# Reading a nanobody interface, one mutation at a time

The target is a bacterial DUF4276 family protein, and the binder is a nanobody.

Target sequence, numbered from 1 along the chain: MKVLIIPEDQELDRYVLKPVVERLFAELARPARIDVLPEPRLRGSSQALDPQTIAAIVRDNPMTDLFLLIVDRDCDRDAHVSKLAARVAEHPDKLIGCLAVEEVECWLLALSDTLPASWREIREHCDPKERYVEPFLAARGSSSPGRGRKAAMRELAGNWRRLVSRCPEIQELSTRIASWLGAREH

Starting nanobody, the first baseline, also numbered straight along its chain: QVQLVESGGGLVQAGGSLRLSCAASGITFSRYVMGWYRQAPGKERELVAGILPRGGIAYYADSVKGRFTISRDNAKNTVYLQMNSLKPEDTAVYYCAARDQYSPVGAYWGQGTQVTVSS

Predicted starting complex, target first:
Amino acid sequence: MKVLIIPEDQELDRYVLKPVVERLFAELARPARIDVLPEPRLRGSSQALDPQTIAAIVRDNPMTDLFLLIVDRDCDRDAHVSKLAARVAEHPDKLIGCLAVEEVECWLLALSDTLPASWREIREHCDPKERYVEPFLAARGSSSPGRGRKAAMRELAGNWRRLVSRCPEIQELSTRIASWLGAREH
Amino acid sequence: QVQLVESGGGLVQAGGSLRLSCAASGITFSRYVMGWYRQAPGKERELVAGILPRGGIAYYADSVKGRFTISRDNAKNTVYLQMNSLKPEDTAVYYCAARDQYSPVGAYWGQGTQVTVSS
């Protein structure tokens, strides 16, 4: 089974999204090939939520069984909710959506037992990447791929339950994928 | 038991109007995206319109924009499709759907109501 992640930005988000989705399928005990969309390059939510862009991605990847459209809520909450819902409705058998709160990079912080602010404050901030995540990565002194994201995501192996507890959107995504898998087998 | 019951279909001349209704029971209506889909003979089922659980936020297929209006009344557990300026190509069975906003699966479907637009 082939699964294709459609992020807002492949260059940085891949280092967070791919290992999270791989672990999610492992927790479901379902083998899948998980890849991040190689092309076209997406440069933010306006491209990732564009109806013609998503339709082209679905059309141009006929061997993909499931697309995961994972975008930031980004304090533009009603607009991103409605656009994501519309993309899913346009591709009812192939596309599952997820809104990361408020940005995918917060999933990195959710792995840590040491946080730069209260978890509520981080979840409510409109620019947590700049305010919390980039300083967190800089303090670790990592030069790994994704501006330190690859190295930081090594913490996923021991901290999955903490991540899911702190980020309910991941549990919601898991539930939707499990339901989709069950429907295909029946 | 979940039930979605469509009504308001029928025969109408081109340029006319119809209003479809879908009454829902057995679900927490205010948590679902309500939608209308249609299927003409020999064609695949296609999205017509959807409306988010928070009322007033809707989306439409390009072929019906400006002519059709979706609305919902959460107090009555009912979704509506006002169809104006009907064309022969709007002829189809129209299906009500209740679905999760981010997943294609677990949707509930009505039995459909026939809309026929004569030229």

Everything here, structures and outcomes alike, is computed; no binding has been measured.

## 1. Positions 103 and 104

Q: Would the double mutant carrying serine 103 to glutamate and proline 104 to phenylalanine hurt the binder's grip on the target?

A: Yes, it is predicted to weaken binding. Both residues sit in CDR3. In the baseline, the binder's Ser103 packs against the target's Arg176, while Pro104 rests on the target's Pro92, Asp93 and Ile96. In the mutant, the model cannot place either new side chain with confidence. Glutamate's charge should in principle suit Arg176, so charge alone does not account for the loss, and the pair cannot be separated. The baseline stays as it is.

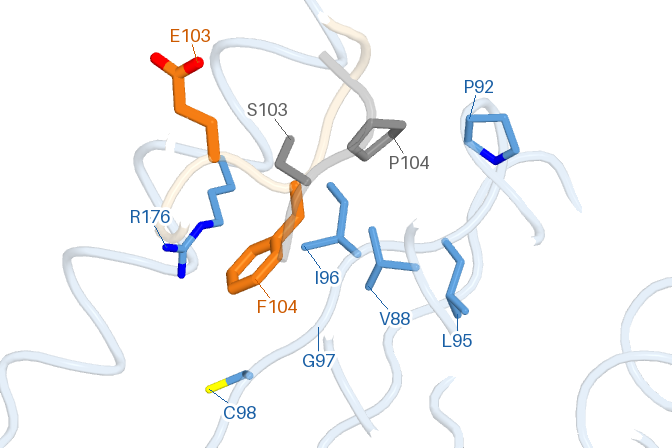
Serine 103 to glutamate and proline 104 to phenylalanine, laid onto the baseline's pose, with the old side chains gray, the new ones orange and target residues including Pro92, Ile96 and Arg176 blue. Throughout, dashed lines are the polar contacts of just the one model drawn; the text follows the consensus of the predictions, so the two can differ.

## 2. Position 52

Q: Evaluate leucine 52 to isoleucine: better binder, worse binder, or equivalent?

A: Equivalent, by prediction. Leu52, in CDR2, packs on the target's Ser82; isoleucine leans on the neighboring Val81 instead. The two side chains are equally large and equally greasy, which probably explains why one contact substitutes for the other at no clear cost. With nothing gained, the baseline keeps Leu52.

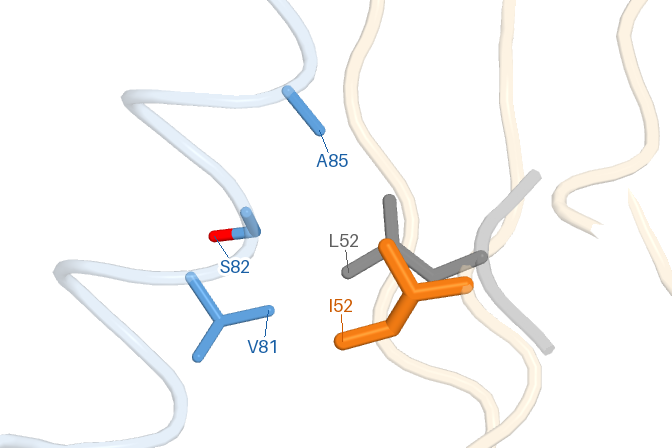
Leucine 52 to isoleucine, beside the target's Val81, Ser82 and Ala85.

## 3. Positions 100 and 102

Q: What does the double mutant with aspartate 100 to asparagine and tyrosine 102 to lysine do to the binder's affinity for the target?

A: It lowers it, according to the model. In the baseline, Asp100 of CDR3 forms a salt bridge with the target's Arg176. Tyr102, nearby in the same loop, packs on the target's Leu84, Ala85, Gly97, Leu99 and Arg176, and its backbone hydrogen-bonds with the backbone of Gly97. Neither replacement settles into a trustworthy position. A likely reason is charge: asparagine gives up the negative partner for Arg176, and lysine brings a positive charge near it. Which mutation costs more is unknown. The baseline is unchanged.

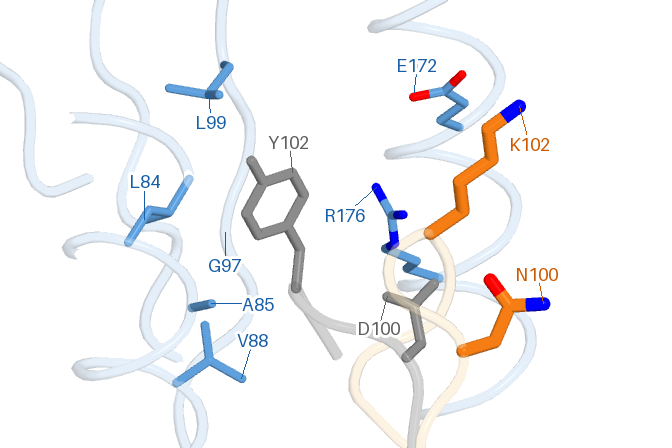
Aspartate 100 to asparagine and tyrosine 102 to lysine, laid onto the baseline's pose, near the target's Leu84, Gly97, Leu99 and Arg176.

## 4. Position 57

Q: Is the isoleucine 57 to leucine mutant worse at binding than the baseline?

A: No, it is predicted to be better. Ile57, in CDR2, touches the target's Asp78. Leucine keeps that contact and adds one with Ser82. The two side chains match in size and greasiness, so the benefit presumably comes from the different branching, which lets leucine cover a little more of the target. Leu57 is carried forward into the new baseline.

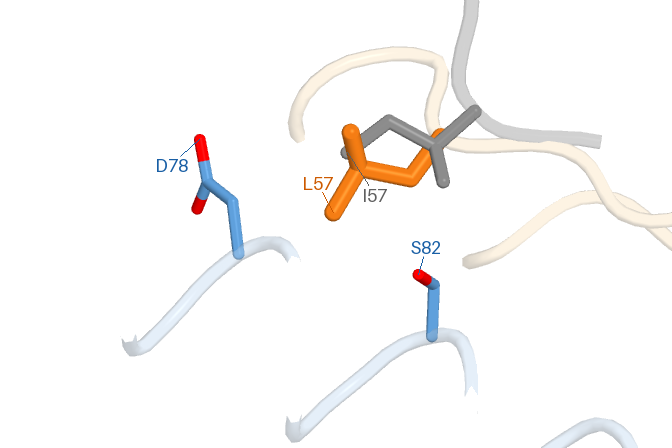
Isoleucine 57 to leucine, beside the target's Asp78 and Ser82.

## 5. Position 103

Q: Does serine 103 to threonine weaken the interaction between the binder and the target?

A: Yes, and the predicted loss is large. Ser103 packs on the target's Arg176, but the model gives no reliable placement for threonine. Threonine keeps the hydroxyl and adds only a methyl group, so the spot may have little room to spare; even so, the contacts do not explain so steep a drop. Ser103 remains in the baseline.

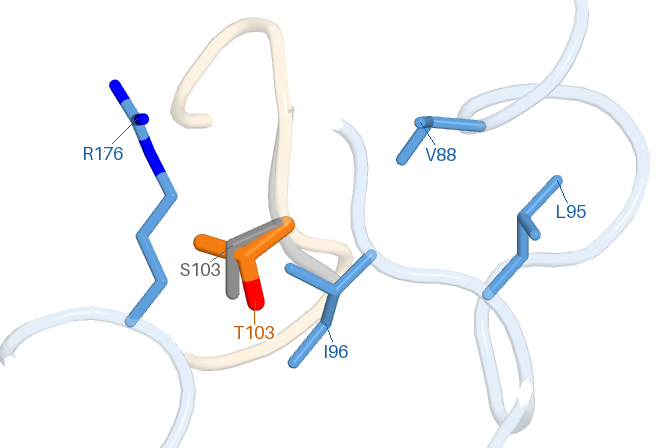
Serine 103 to threonine, near the target's Val88, Leu95, Ile96 and Arg176.

## 6. Positions 56 and 102

Q: Is it true, as my colleague thinks, that the double mutant with glycine 56 to aspartate and tyrosine 102 to phenylalanine binds the target more poorly than the baseline? I would value your opinion.

A: No, the model expects it to bind more strongly. Gly56, in CDR2, makes no lasting contact with the target, and Asp56 ends up close to the target's Asp78, where two negative charges should repel. Phe102 keeps every contact of Tyr102, including the backbone hydrogen bond with Gly97, and adds Val81. An aromatic ring without a hydroxyl plausibly suits these mostly nonpolar neighbors, but the mutations arrive together, so neither can be credited alone. Both join the baseline.

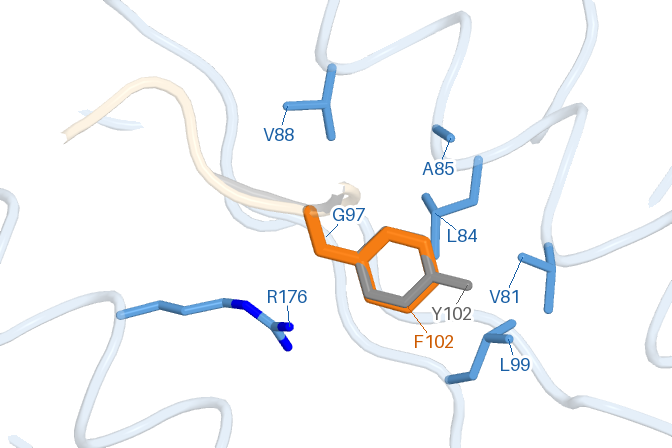
Tyrosine 102 to phenylalanine, from the double mutant, among the target's Val81, Leu84, Ala85, Gly97, Leu99 and Arg176.

## 7. Position 105

Q: Would the valine 105 to alanine mutant hurt the binder's grip on the target?

A: Yes, weaker binding is predicted. Val105, in CDR3, packs on the target's Ser179, Trp180 and Ala183; alanine still reaches the first two but loses Ala183, as expected of a smaller side chain. Elsewhere, the binder's Arg54 gains a salt bridge with the target's Asp78 and Leu52 picks up Ala86, while Leu47 loses Ala89, Leu52 loses Val81 and Leu57 loses Asp78. The new salt bridge evidently does not make up the difference. Val105 stays in the baseline.

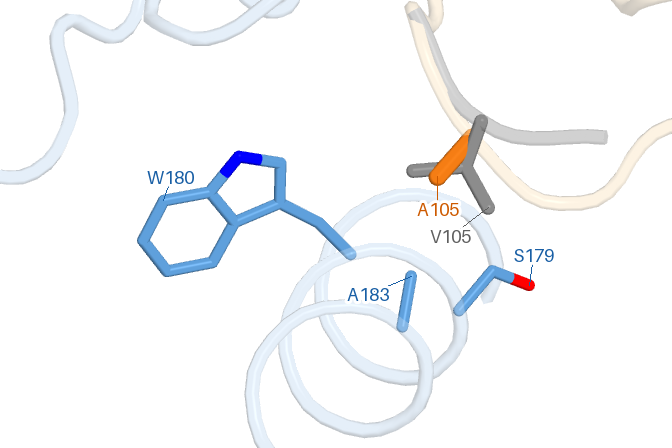
Valine 105 to alanine, beside the target's Ser179, Trp180 and Ala183.

## 8. Position 106

Q: Evaluate glycine 106 to asparagine: better binder, worse binder, or equivalent?

A: Worse binder, by prediction. Position 106, in CDR3, has no steady contact with the target before or after the mutation, so any effect must be indirect. The binder's Asp56 gains a hydrogen bond to the target's Ser82 and Gln101 reaches Ala85, but Leu47 loses Ala89, Leu52 loses Val81 and Leu57 loses Asp78. This mixed picture does not fully explain the result. The baseline keeps Gly106.

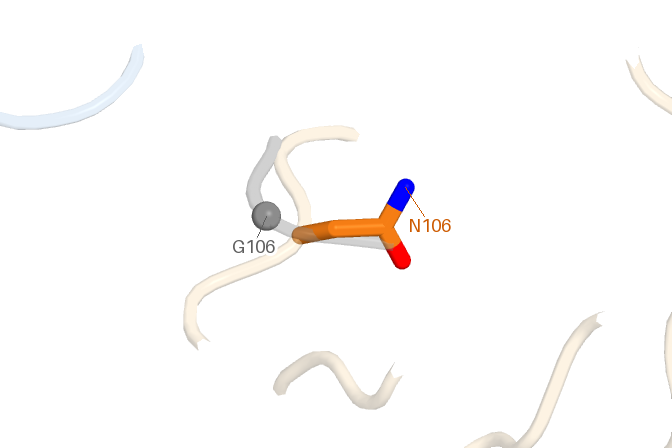
Glycine 106 to asparagine, with no target residue close enough to be drawn.

## 9. Position 59

Q: What does tyrosine 59 to phenylalanine do to the binder's affinity for the target?

A: It raises it, in the model's estimate. Tyr59, in CDR2, packs on the target's Ala85, Ala86 and Ala89, and phenylalanine holds all three. The binder's Leu47 also gains a contact with Glu90. The difference between the two rings is a polar hydroxyl, and losing it probably suits a surface made of alanines. Phe59 enters the baseline.

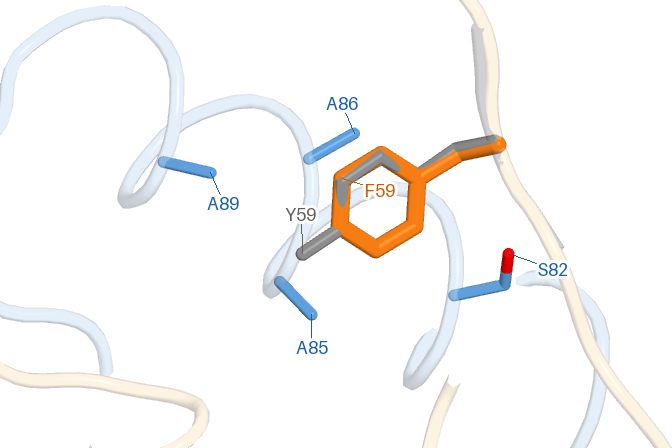
Tyrosine 59 to phenylalanine, beside the target's Ser82, Ala85, Ala86 and Ala89.

## 10. Position 59 again

Q: Is the phenylalanine 59 to leucine mutant worse at binding than the baseline?

A: Yes, far worse by prediction. Leu59 has no steady contact with the target, so all three alanines are given up. The damage spreads: the side chain of the binder's Tyr37 loses its hydrogen bond to the backbone of Ala89, and Leu47 loses Ala89 and Glu90. New contacts from Asp100 to Arg176, Gln101 to Ala85 and Pro104 to Leu95 do not compensate. Leucine is greasy but has no flat aromatic ring, which seems to be what this spot needs. Phe59 stays.

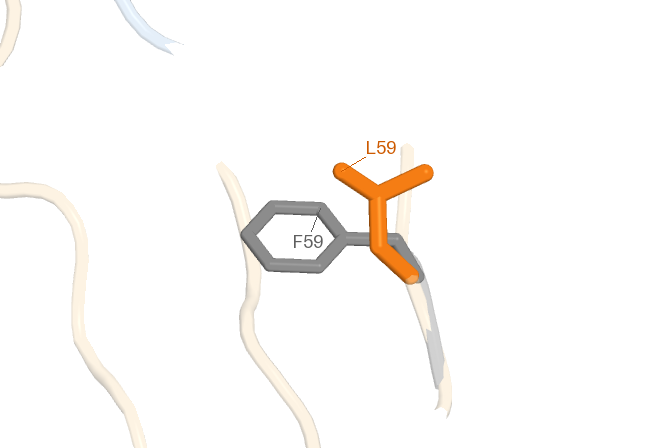
Phenylalanine 59 to leucine, with the old binder laid onto the new pose and no target residue close enough to be drawn.

## 11. Position 104

Q: Does proline 104 to arginine weaken the interaction between the binder and the target?

A: Yes, with a large predicted loss. In the current baseline, Pro104 packs on the target's Pro92 and Asp93. Arginine could in principle pair with the negative Asp93, yet the model finds no dependable position for it. A long, charged side chain is probably a poor stand-in for a compact, nonpolar one here. Pro104 is retained.

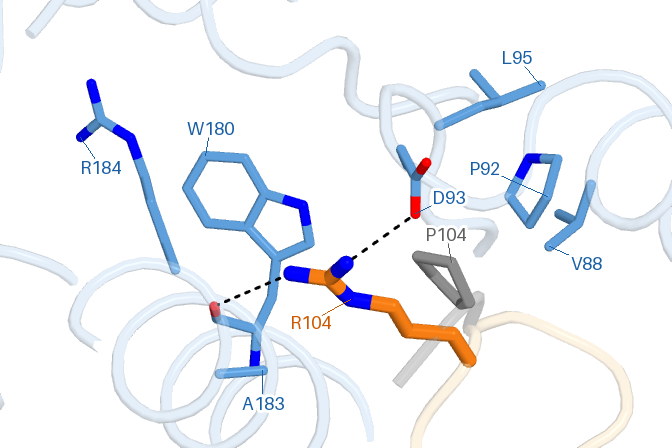
Proline 104 to arginine, near the target's Pro92, Asp93, Leu95 and Trp180.

## 12. Position 102

Q: Is it true, as my colleague thinks, that the phenylalanine 102 to leucine mutant binds the target more poorly than the baseline? I would value your opinion.

A: Yes, your colleague is right as far as the model can tell, and the drop is large. Leu102 keeps Leu84, Gly97 and Arg176, along with the backbone hydrogen bond to Gly97, but loses the target's Val81, Ala85 and Leu99. The binder's Leu52 also loses Val81, and Phe59 loses Ala85. Pro104 gains Val88, Leu95 and Ile96, which is not enough. The likely reason is that leucine is smaller than phenylalanine and lacks its ring. Phe102 stays.

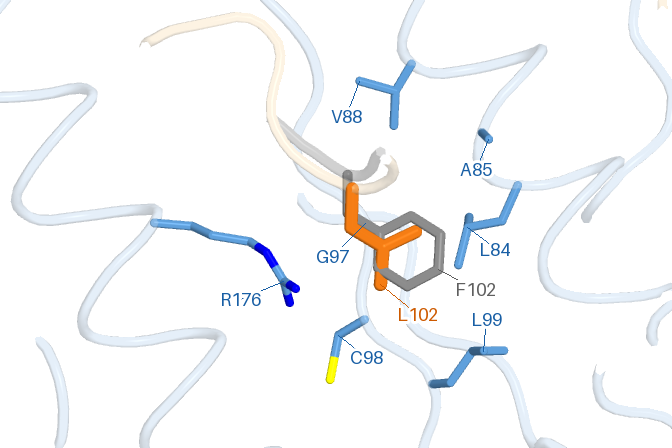
Phenylalanine 102 to leucine, among the target's Leu84, Ala85, Gly97, Leu99 and Arg176.

## 13. Positions 57 and 102

Q: Would the double mutant with leucine 57 to threonine and phenylalanine 102 to leucine hurt the binder's grip on the target?

A: Yes, binding is predicted to be much weaker. Thr57 still touches the target's Ser82 but drops Asp78. Leu102 again loses Val81, Ala85 and Leu99 while keeping the backbone hydrogen bond with Gly97. Pro104 gains Leu95, and Leu52 loses Val81. Since the change at 102 is already very costly by itself, threonine's own share remains unknown. The baseline does not change.

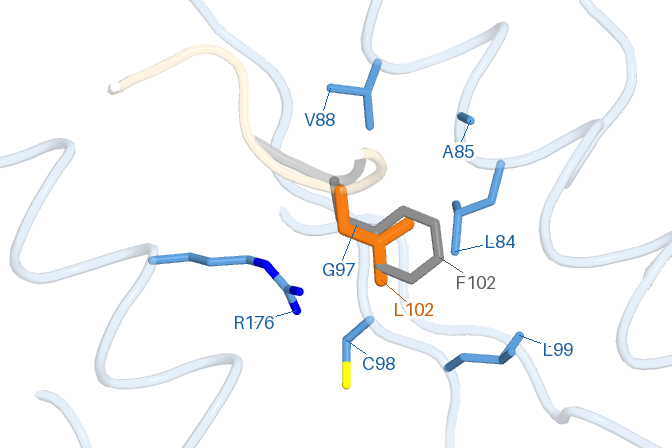
Phenylalanine 102 to leucine, from the double mutant with threonine 57, near the target's Leu84, Ala85, Gly97 and Arg176.

## 14. Positions 102 and 105

Q: Evaluate the double mutant with phenylalanine 102 to leucine and valine 105 to leucine: better binder, worse binder, or equivalent?

A: A much worse binder, the model predicts. Neither leucine can be positioned with confidence, so the baseline's contacts from Phe102, and those from Val105 to the target's Ser179 and Trp180, can no longer be relied on. The loss of the ring at 102 probably accounts for much of this, as that change is costly alone; the effect of a larger side chain at 105 cannot be isolated. The baseline holds.

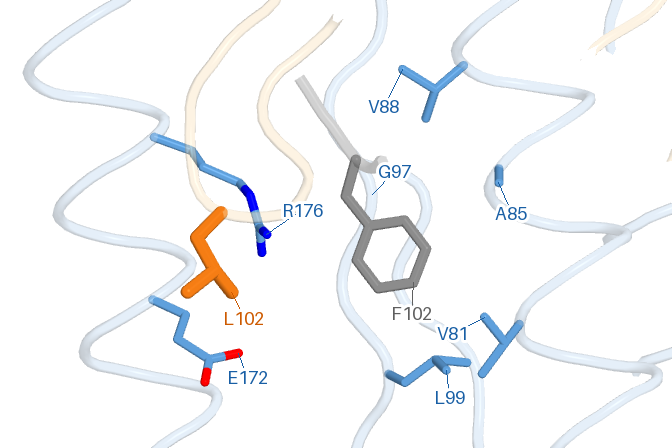
Phenylalanine 102 to leucine, from the double mutant with leucine 105, laid onto the baseline's pose near the target's Val81, Ala85, Gly97, Leu99 and Arg176.

## 15. Position 105

Q: What does valine 105 to proline do to the binder's affinity for the target?

A: It lowers it sharply, by prediction. Proline leaves Ser179 and Trp180 and touches the target's Pro92 instead. The binder's Arg99 gains a hydrogen bond from its side chain to the backbone of Ala85 and packs on Ala89, and Pro104 gains Ile96, yet these do not rescue the mutant. Proline's rigid ring probably cannot replace valine's contacts here. Val105 stays.

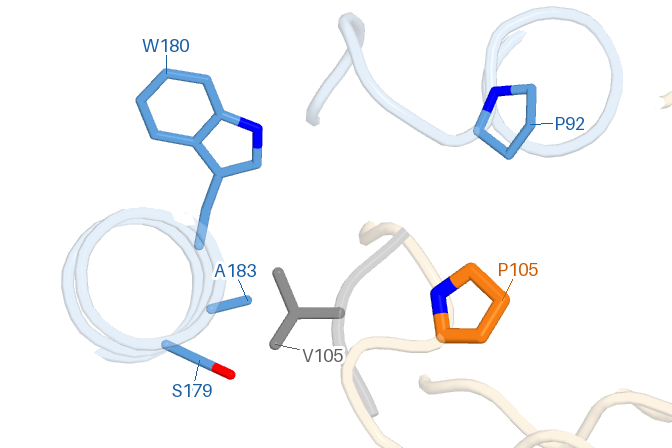
Valine 105 to proline, beside the target's Pro92, Ser179, Trp180 and Ala183.

## The final design

The best design is the baseline that stands after trial 9. It carries glycine 56 to aspartate, isoleucine 57 to leucine, tyrosine 59 to phenylalanine and tyrosine 102 to phenylalanine, and is predicted to bind far better than the start.

Final nanobody sequence: QVQLVESGGGLVQAGGSLRLSCAASGITFSRYVMGWYRQAPGKERELVAGILPRGDLAFYADSVKGRFTISRDNAKNTVYLQMNSLKPEDTAVYYCAARDQFSPVGAYWGQGTQVTVSS

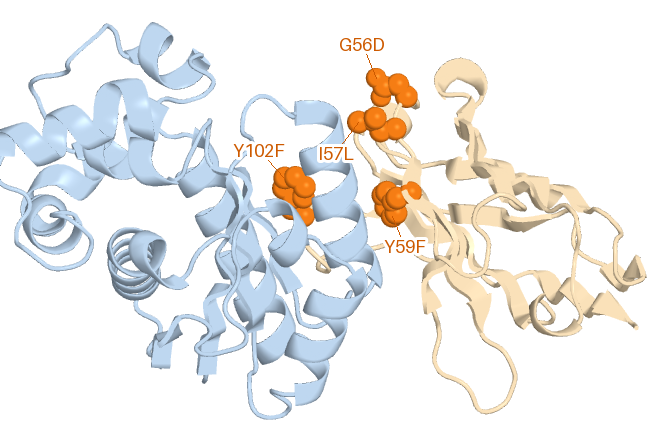
The whole final complex, with the target pale blue, the binder pale orange and the side chains that differ from the start shown as orange spheres.

## What this target wants from a binder

The predictions favor aromatic rings at two binder positions. Position 59 faces the target's Ala85, Ala86 and Ala89, and phenylalanine is preferred there over tyrosine, and strongly over leucine. Position 102 sits among Val81, Leu84, Ala85, Gly97, Leu99 and Arg176; phenylalanine is strongly favored over leucine, while its edge over tyrosine is less certain because aspartate 56 came with it.

Around these rings, greasy side chains of the right size do best. Leucine at 57 is favored over isoleucine, while at 52 either will serve. Valine at 105 suits Ser179 and Trp180 better than alanine or proline. Proline at 104 is much preferred to arginine.

Near Arg176, the predictions favor keeping aspartate at 100 for its salt bridge, though it was only changed together with 102. They also favor a small serine at 103, since even threonine is costly. Glycine at 106 is worth keeping despite touching nothing. Aspartate at 56 remains an open question, as it sits near the like-charged Asp78 and was never tested alone.

What to avoid, then, is trading a ring for leucine at 59 or 102, or putting a long charged side chain at 104.